Varying a nanobody against a NifU C-terminal domain protein

A glutamine on one of the target's helices, with an amide able both to donate and to accept hydrogen bonds, lay where the nanobody's CDR1 and CDR2 loops met. The target was the NIF system FeS cluster assembly NifU C-terminal domain-containing protein from the FCB group, possibly a single domain of it. Every structure and verdict here came from computation, with no affinity measured.

Target sequence: MSLEEKVEKALETVRPYLKADGGDVKVIEITEDGIVKVEMIGACGSCSISPITLKTGIEQAILSHVSEIKSVVAINLAEIKERNGLSDNFCGTVKKS

Starting nanobody: ELQLVESGGGLVQAGGSLTVSCAASGRGSSIAPMGWSRQAPGKERELVAVISNRDYANYADTVKGRFTISRDNAKNTLYLQMNSLKPEDTAMYYCAAPRPGSFRFSYWGQGTQVTVSG

Co-folded model of the target and the binder:
């Protein structure tokens, strides 16, 4: 089983949770150093998952199931933080500045 | 039903340290992360730290390097160690957990007040 297949299998343990909240995850790259780069895909209807909570759940799934992986990076984390803020799953308020 | 009770808040001088605790009871087993949020007067509640059931932790940028989230599974207790406290950290601190089947936080405790004086 390839490393990519192992990572995808690990992600299936959390995809039901992500999809229930209007999100998903896409593997972009797995580096030779054992870094998984993901893109977090998410439009929950009227509410967003906190980007930190989302990353932590994805990270747990991969790191606990695939020993070859050292870390997980969400390549779009900064964009999601700007769009959604760090609100803890309360609907809505992106920081106004 | 999952119940969350925070404790350990208090008054502390800037530069000081404080640990707050969250005792969890009832049904709450989940693969989803748990966390700490805070709400300062006149501001929206913000998430400060999240920890998975495998102890992978992530932090808001405003507290990274100063706060440490941890858990004691034997006591079913979540902790937030806060070091190098600043007046801006003054807030009500809430423990949070998701309902089953979701990463969205739906359960909250009553909060514990942390006040950092000058």
């Amino acid at each position: 089983m390839s490393l990519e297949e192992k990572v995808e299998k690990a992600l299936e343990t959390v995809r039901p949770y992500l999809k229930a909240d209007g999100g998903d995850v896409k593997v972009i790259e797995i580096t030779e150093d054992g870094i998984v780069k993901v893109e977090m895909i998410g439009a929950c209807g009227s509410c967003s998952i906190s980007p930190i909570t989302l990353k932590t759940g994805i990270e747990q799934a991969i790191l606990s199931h695939v020993s070859e992986i050292k870390s997980v990076v969400a390549i779009n984390l900064a964009e999601i933080k700007e769009r959604n803020g760090l609100s803890d799953n309360f609907c809505g308020t992106v920081k106004k500045s | 039903e999952l119940q969350l009770v925070e404790s350990g808040g208090g008054l502390v001088q800037a530069g000081g340290s404080l640990t707050v605790s969250c005792a969890a009871s009832g049904r709450g087993s989940s693969i989803a992360p748990m966390g700490w949020s805070r709400q300062a007067p006149g501001k929206e509640r913000e998430l400060v730290a999240v920890i998975s059931n495998r102890d992978y932790a992530n932090y808001a940028d405003t507290v990274k390097g100063r706060f440490t989230i941890s858990r004691d599974n034997a006591k079913n207790t979540l902790y937030l160690q806060m070091n190098s406290l600043k007046p801006e950290d003054t807030a009500m601190y809430y423990c949070a957990a998701p309902r089953p089947g979701s990463f969205r936080f739906s359960y909250w405790g009553q909060g514990t007040q942390v006040t950092v004086s000058g």

Residues are numbered sequentially along each chain, not by an antibody scheme. The glutamine was target Q60, hydrogen-bonded to binder I31, S52 and N53. Nearby, binder P33 and V50 together covered target I52, T53, T56 and G57. In CDR3, F103 lay against a largely nonpolar patch that included target V14, Y17 and L18, while the framework reached target K81, D88 and F90. Each mutant was made from the current lead, the best design up to that point, and compared with it.

1. F105Y gave a predicted gain. Phenylalanine in this CDR3 position had rested against target T53. Tyrosine kept that packing and added a hydrogen bond, plausibly suiting a threonine, which offers both a methyl and a hydroxyl. Binder F103 also traded contact with target V14 for T53. The mutant became the current lead.

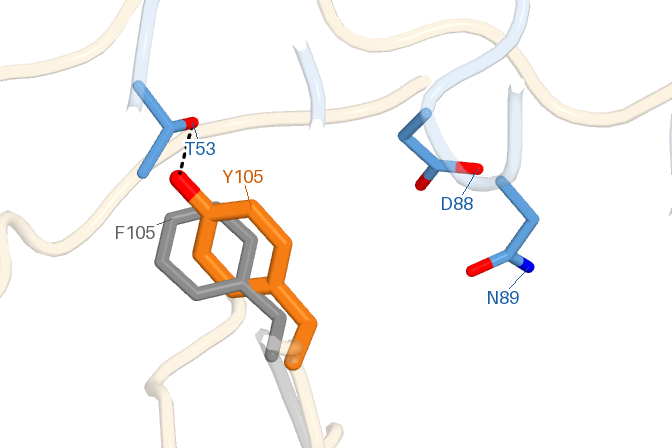
F105Y beside target T53, D88 and N89, with the old side chain in gray, the new one in orange and target residues in blue. Dashes in these pictures mark polar contacts in a single prediction; a bond that most other predictions lack is treated as absent in the text.

2. I31W/Y105E ranked far worse. In the current lead, CDR1's I31 lay against target Y17 and Y105 bonded to target T53, but the mutant could not be placed reliably. Tryptophan may have been too bulky, or glutamate a poor substitute for an aromatic ring, and the two effects could not be separated.

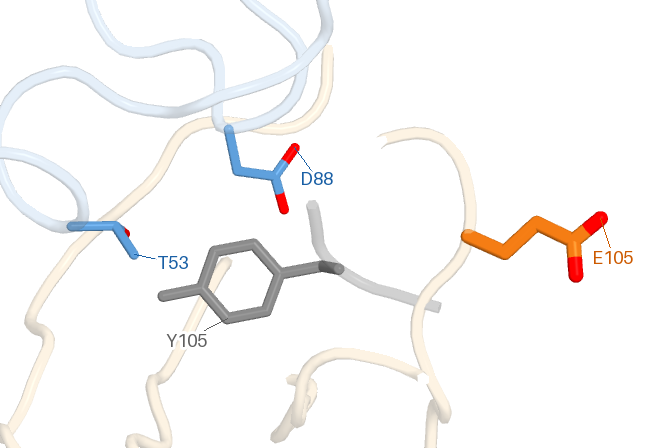
Y105E laid onto the earlier design's pose, near target T53 and D88.

3. With D55G/G101P, the modelled interface improved. In CDR3, G101 had only grazed target Y17 and A20, whereas proline packed against Y17, now joined by binder A32 and P100. Binder F103 regained target V14 and lost I49. Proline sits well on aromatic rings and may also have stiffened the loop. In CDR2, D55 had no stable contact and glycine merely brushed target Q60, though it could still have contributed. Both mutations were carried forward.

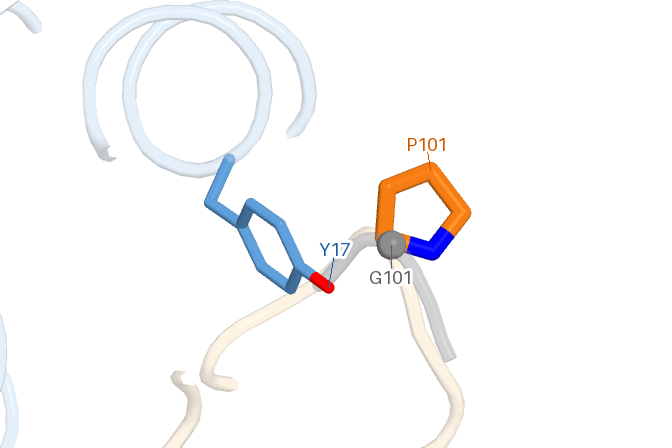
G101P beside target Y17.

4. Y59T left computed binding essentially unchanged. Both side chains only skimmed target I52, suggesting that this CDR2 ring did little at the interface. Binder N53 picked up a hydrogen bond to target Q60 without evident benefit, and the mutation was not kept.

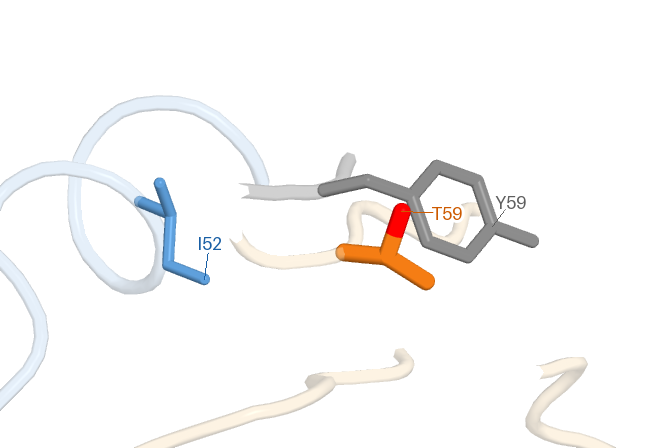
Y59T beside target I52.

5. Y56W/R104Y/Y105R brought a large predicted loss, with no dependable pose. Binder Y56 had lain against target Q60 and L63, while R104 formed a salt bridge with target D21 and touched I49 and C91. Moving the positive charge one place along CDR3 may have cost both that bridge and Y105's hold on target T53. The larger ring at 56 was another possible cause.

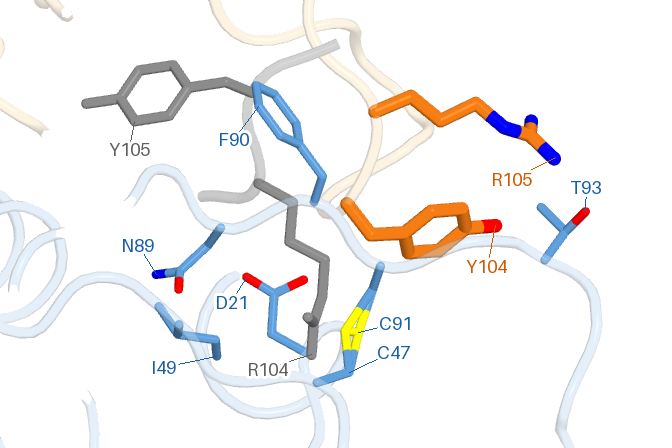
R104Y/Y105R laid onto the earlier design's pose, with target residues including D21, I49, F90 and C91.

6. R54G/Y105F ranked about level with the current lead and was set aside. Glycine in CDR2 gave up arginine's packing on target Q60 but kept the backbone hydrogen bond, which needs no side chain. F105 left target T53 and just reached N89 and F90. Binder F103 exchanged target T53 for I49, and binder N53 lost its backbone bond to Q60. Since tyrosine had helped earlier, either glycine compensated or the hydroxyl mattered less in this background.

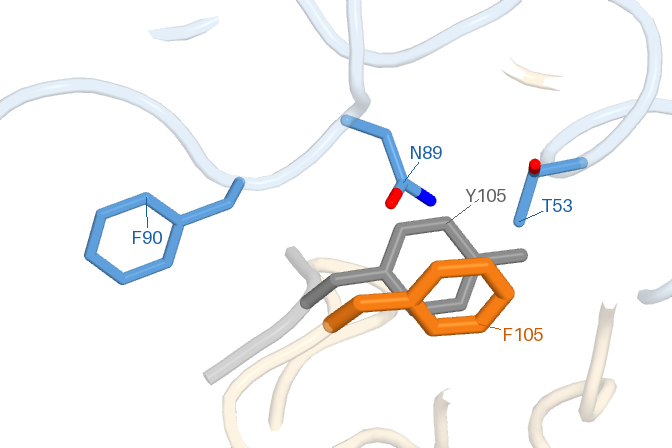
Y105F near target T53, N89 and F90.

7. For V50I/F103A/R104K, computed binding went down sharply, and no trustworthy pose emerged. Binder F103 had nestled among target V14, Y17, L18, T53, L54 and G57, a space that alanine's methyl could hardly fill. That seemed the likeliest cause, but the mutant also enlarged V50 against target I52 and T56 and altered the salt-bridge partner of target D21.

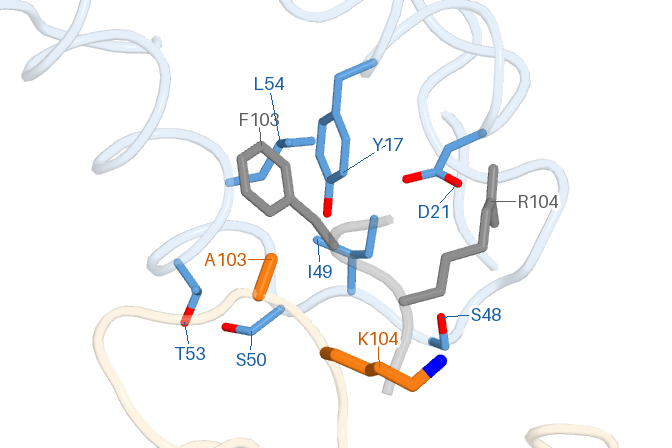
F103A/R104K with target residues including Y17, D21, I49 and T53.

8. M34L/R54L/P100M ranked worse. Position 34 in CDR1 made no lasting target contact in either form, and L54 preserved arginine's contacts with target Q60. M100 still reached target Y17, but binder A32 no longer did. Losing proline may have loosened the loops around that ring, although an internal effect of M34L remained possible.

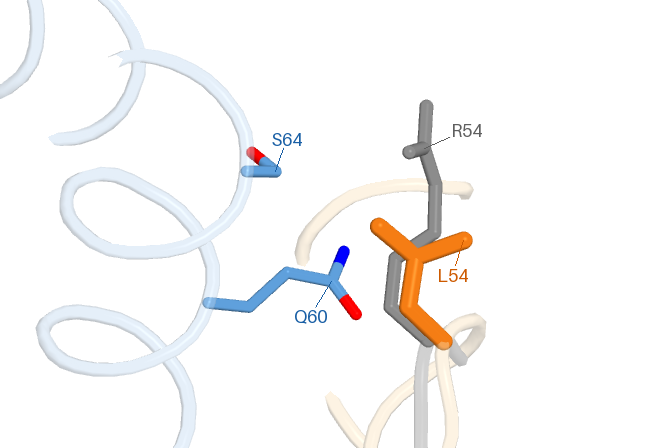
R54L beside target Q60 and S64.

9. P33N/N58L produced a large predicted loss and left the pose uncertain. In CDR1, P33 had covered target T53, T56 and G57, and in CDR2, N58 had hydrogen-bonded to target K55, T56 and E59. The mutations put a polar amide at a packing site and a hydrocarbon at a polar one, and either mismatch might have been enough.

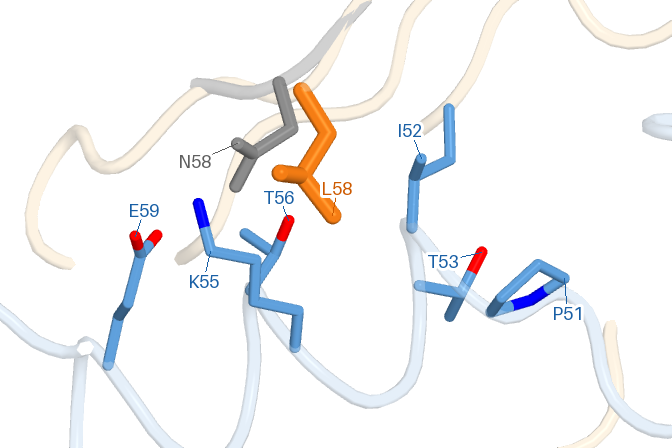
N58L laid onto the earlier design's pose, with target residues including K55, T56 and E59.

10. With P33F/Y56F/Y105F, the modelled interface deteriorated greatly. F56 retained contact with target Q60 and L63, but F33 lost target T53 and F105 scarcely reached it. Binder I31 and A32 left target Y17, and framework R45 left target D88. New hydrogen bonds to target Q60 and S64 did not make up for this. A bulky ring at 33 may have pushed CDR1 away, though the mutation was not tested alone.

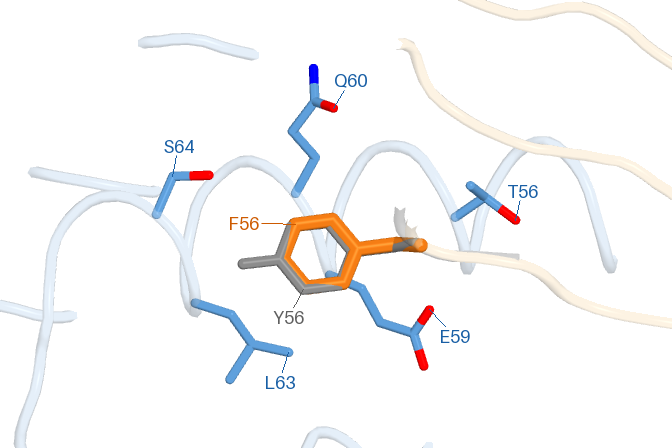
Y56F with target residues including E59, Q60 and L63.

11. R54T/P100Y ranked far worse. Threonine kept the backbone bond to target Q60 and replaced arginine's packing with another hydrogen bond, while Y100 still lay against target Y17. These contacts did not explain so large a drop. As in mutant 8, removing P100 may have disturbed the shape of CDR3.

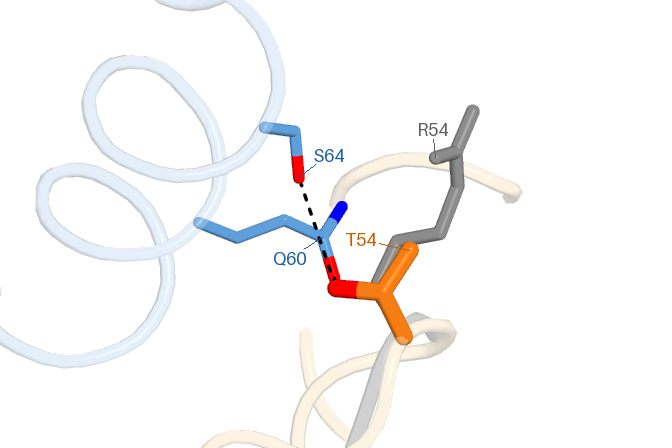
R54T beside target Q60 and S64.

12. With I31V/R54L/Y59A, computed binding went up, and all three mutations entered the current lead. V31 held the same target residues as isoleucine, V14 and Y17. L54 maintained the packing and backbone bond at target Q60, and A59 stayed at the fringe of target I52. Binder N58 lost its bond to target K55, so the contacts offered no clear reason for the gain. The presence of R54L here suggested that the loss in mutant 8 came from its other mutations.

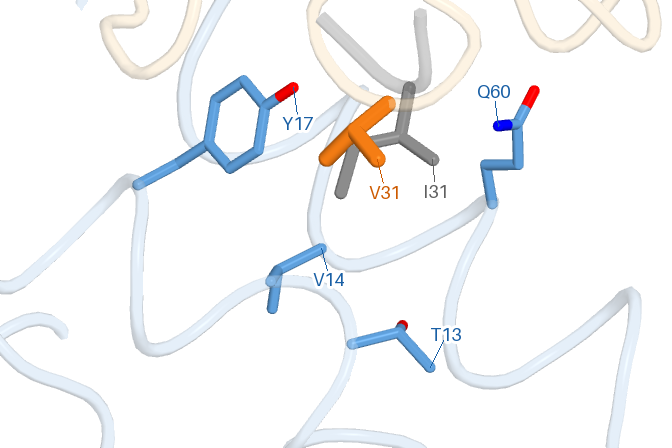
I31V near target T13, V14, Y17 and Q60.

13. P33L/Y105Q led to a large predicted loss. Neither new residue held target T53: leucine kept only T56 and G57, and glutamine lightly touched N89 and G92. Binder V31 lost target V14 and Y17, and binder S30 lost its backbone bond to target Q60, although other contacts appeared at target I52, Q60 and F90. Again, a larger residue at 33 may have displaced CDR1.

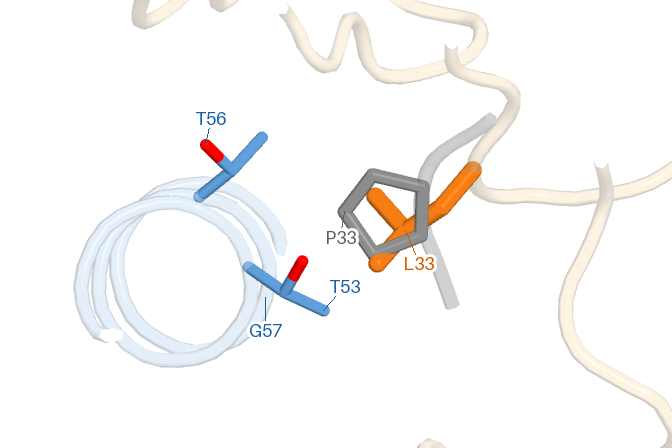
P33L beside target T53, T56 and G57.

14. V31I/P33F/A57T ranked worse. F33 again missed target T53, I31 made no consistent contact, and binder A32 left target Y17. Binder S30 and N53 lost their backbone bonds to target Q60, though N53 gained a side-chain bond to it. Position 57 in CDR2 stayed peripheral. Because isoleucine at 31 had packed well in earlier leads, P33F seemed the likelier source of the disruption.

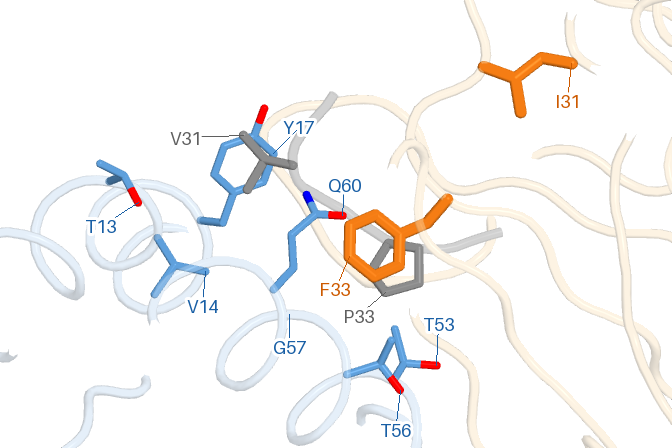
V31I/P33F with target residues including V14, Y17, T53 and G57.

15. For S29K/V50W/N53A, computed binding went down steeply, and the nanobody had no reliable placement. In CDR1, S29 had hardly met target Y17, and binder N53 had bonded to target Q60 through its backbone, as alanine could in principle do. V50, however, had fitted against target I52, T53 and T56, where tryptophan probably lacked room.

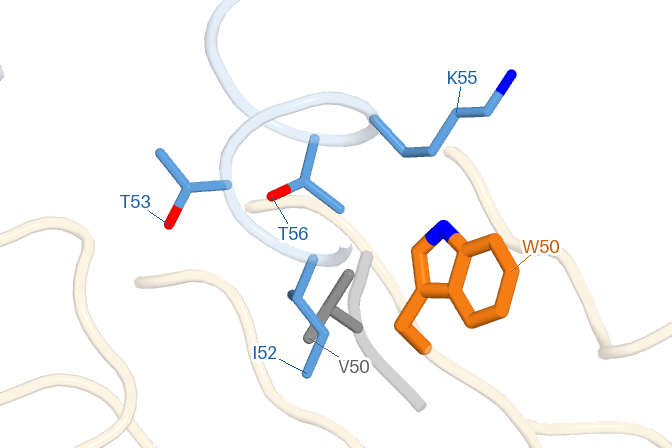
V50W near target I52, T53, K55 and T56.

16. V50L ranked far worse, with no convincing pose. This single mutation isolated the CDR2 position facing target I52, T53 and T56. Leucine is nonpolar like valine but longer, and it branches farther from the backbone, so the site appeared to demand a particular size and shape as well as hydrophobicity.

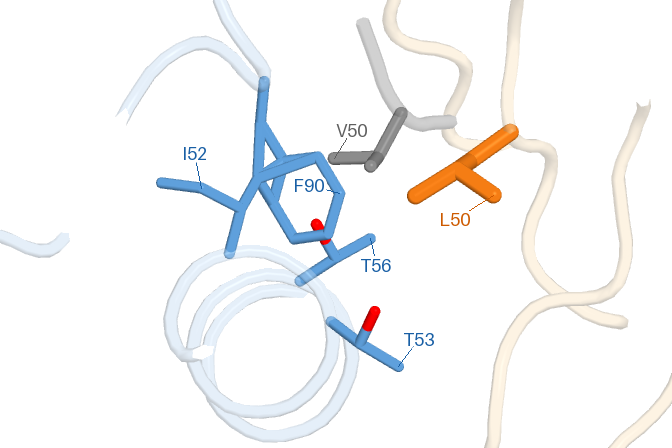
V50L near target I52, T53, T56 and F90.

The best design overall was mutant 12, which carried I31V/R54L/D55G/Y59A/G101P/F105Y relative to the start. It ranked far better than the starting nanobody, and its interface was predicted with confidence.

Final nanobody: ELQLVESGGGLVQAGGSLTVSCAASGRGSSVAPMGWSRQAPGKERELVAVISNLGYANAADTVKGRFTISRDNAKNTLYLQMNSLKPEDTAMYYCAAPRPPSFRYSYWGQGTQVTVSG

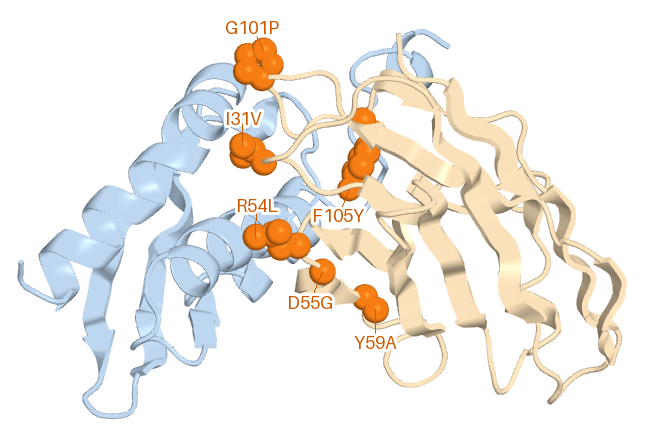
The whole final complex, with the target in pale blue, the binder in pale orange and side chains that differ from the start as orange spheres.

Against this target, the predictions favored compact side chains over the helical stretch from I52 to G57, namely proline at binder position 33 and valine at 50. In CDR3 they favored phenylalanine at 103 in the nonpolar patch, arginine at 104 opposite target D21, and tyrosine at 105 to pack and hydrogen-bond with target T53. Target Y17 was best surrounded by small nonpolar residues: binder V31, A32, P100 and P101.

Polar contacts completed the preferred interface. Target Q60 bonded to binder S52 and the backbones of CDR1 and CDR2, and binder N58 paired with target T56 and E59. Framework S37, D61 and W108 met target D88, K81 and F90, respectively, but were never varied. Binder positions 54 and 59 appeared to allow more freedom.

The predictions disfavored mutants that enlarged binder V50, replaced P33 or P100, removed the F103 ring or the N58 amide, or put a charged or polar nonaromatic side chain at 105. Only the warning about V50 rested on a single mutation, and the others were inferred from combinations.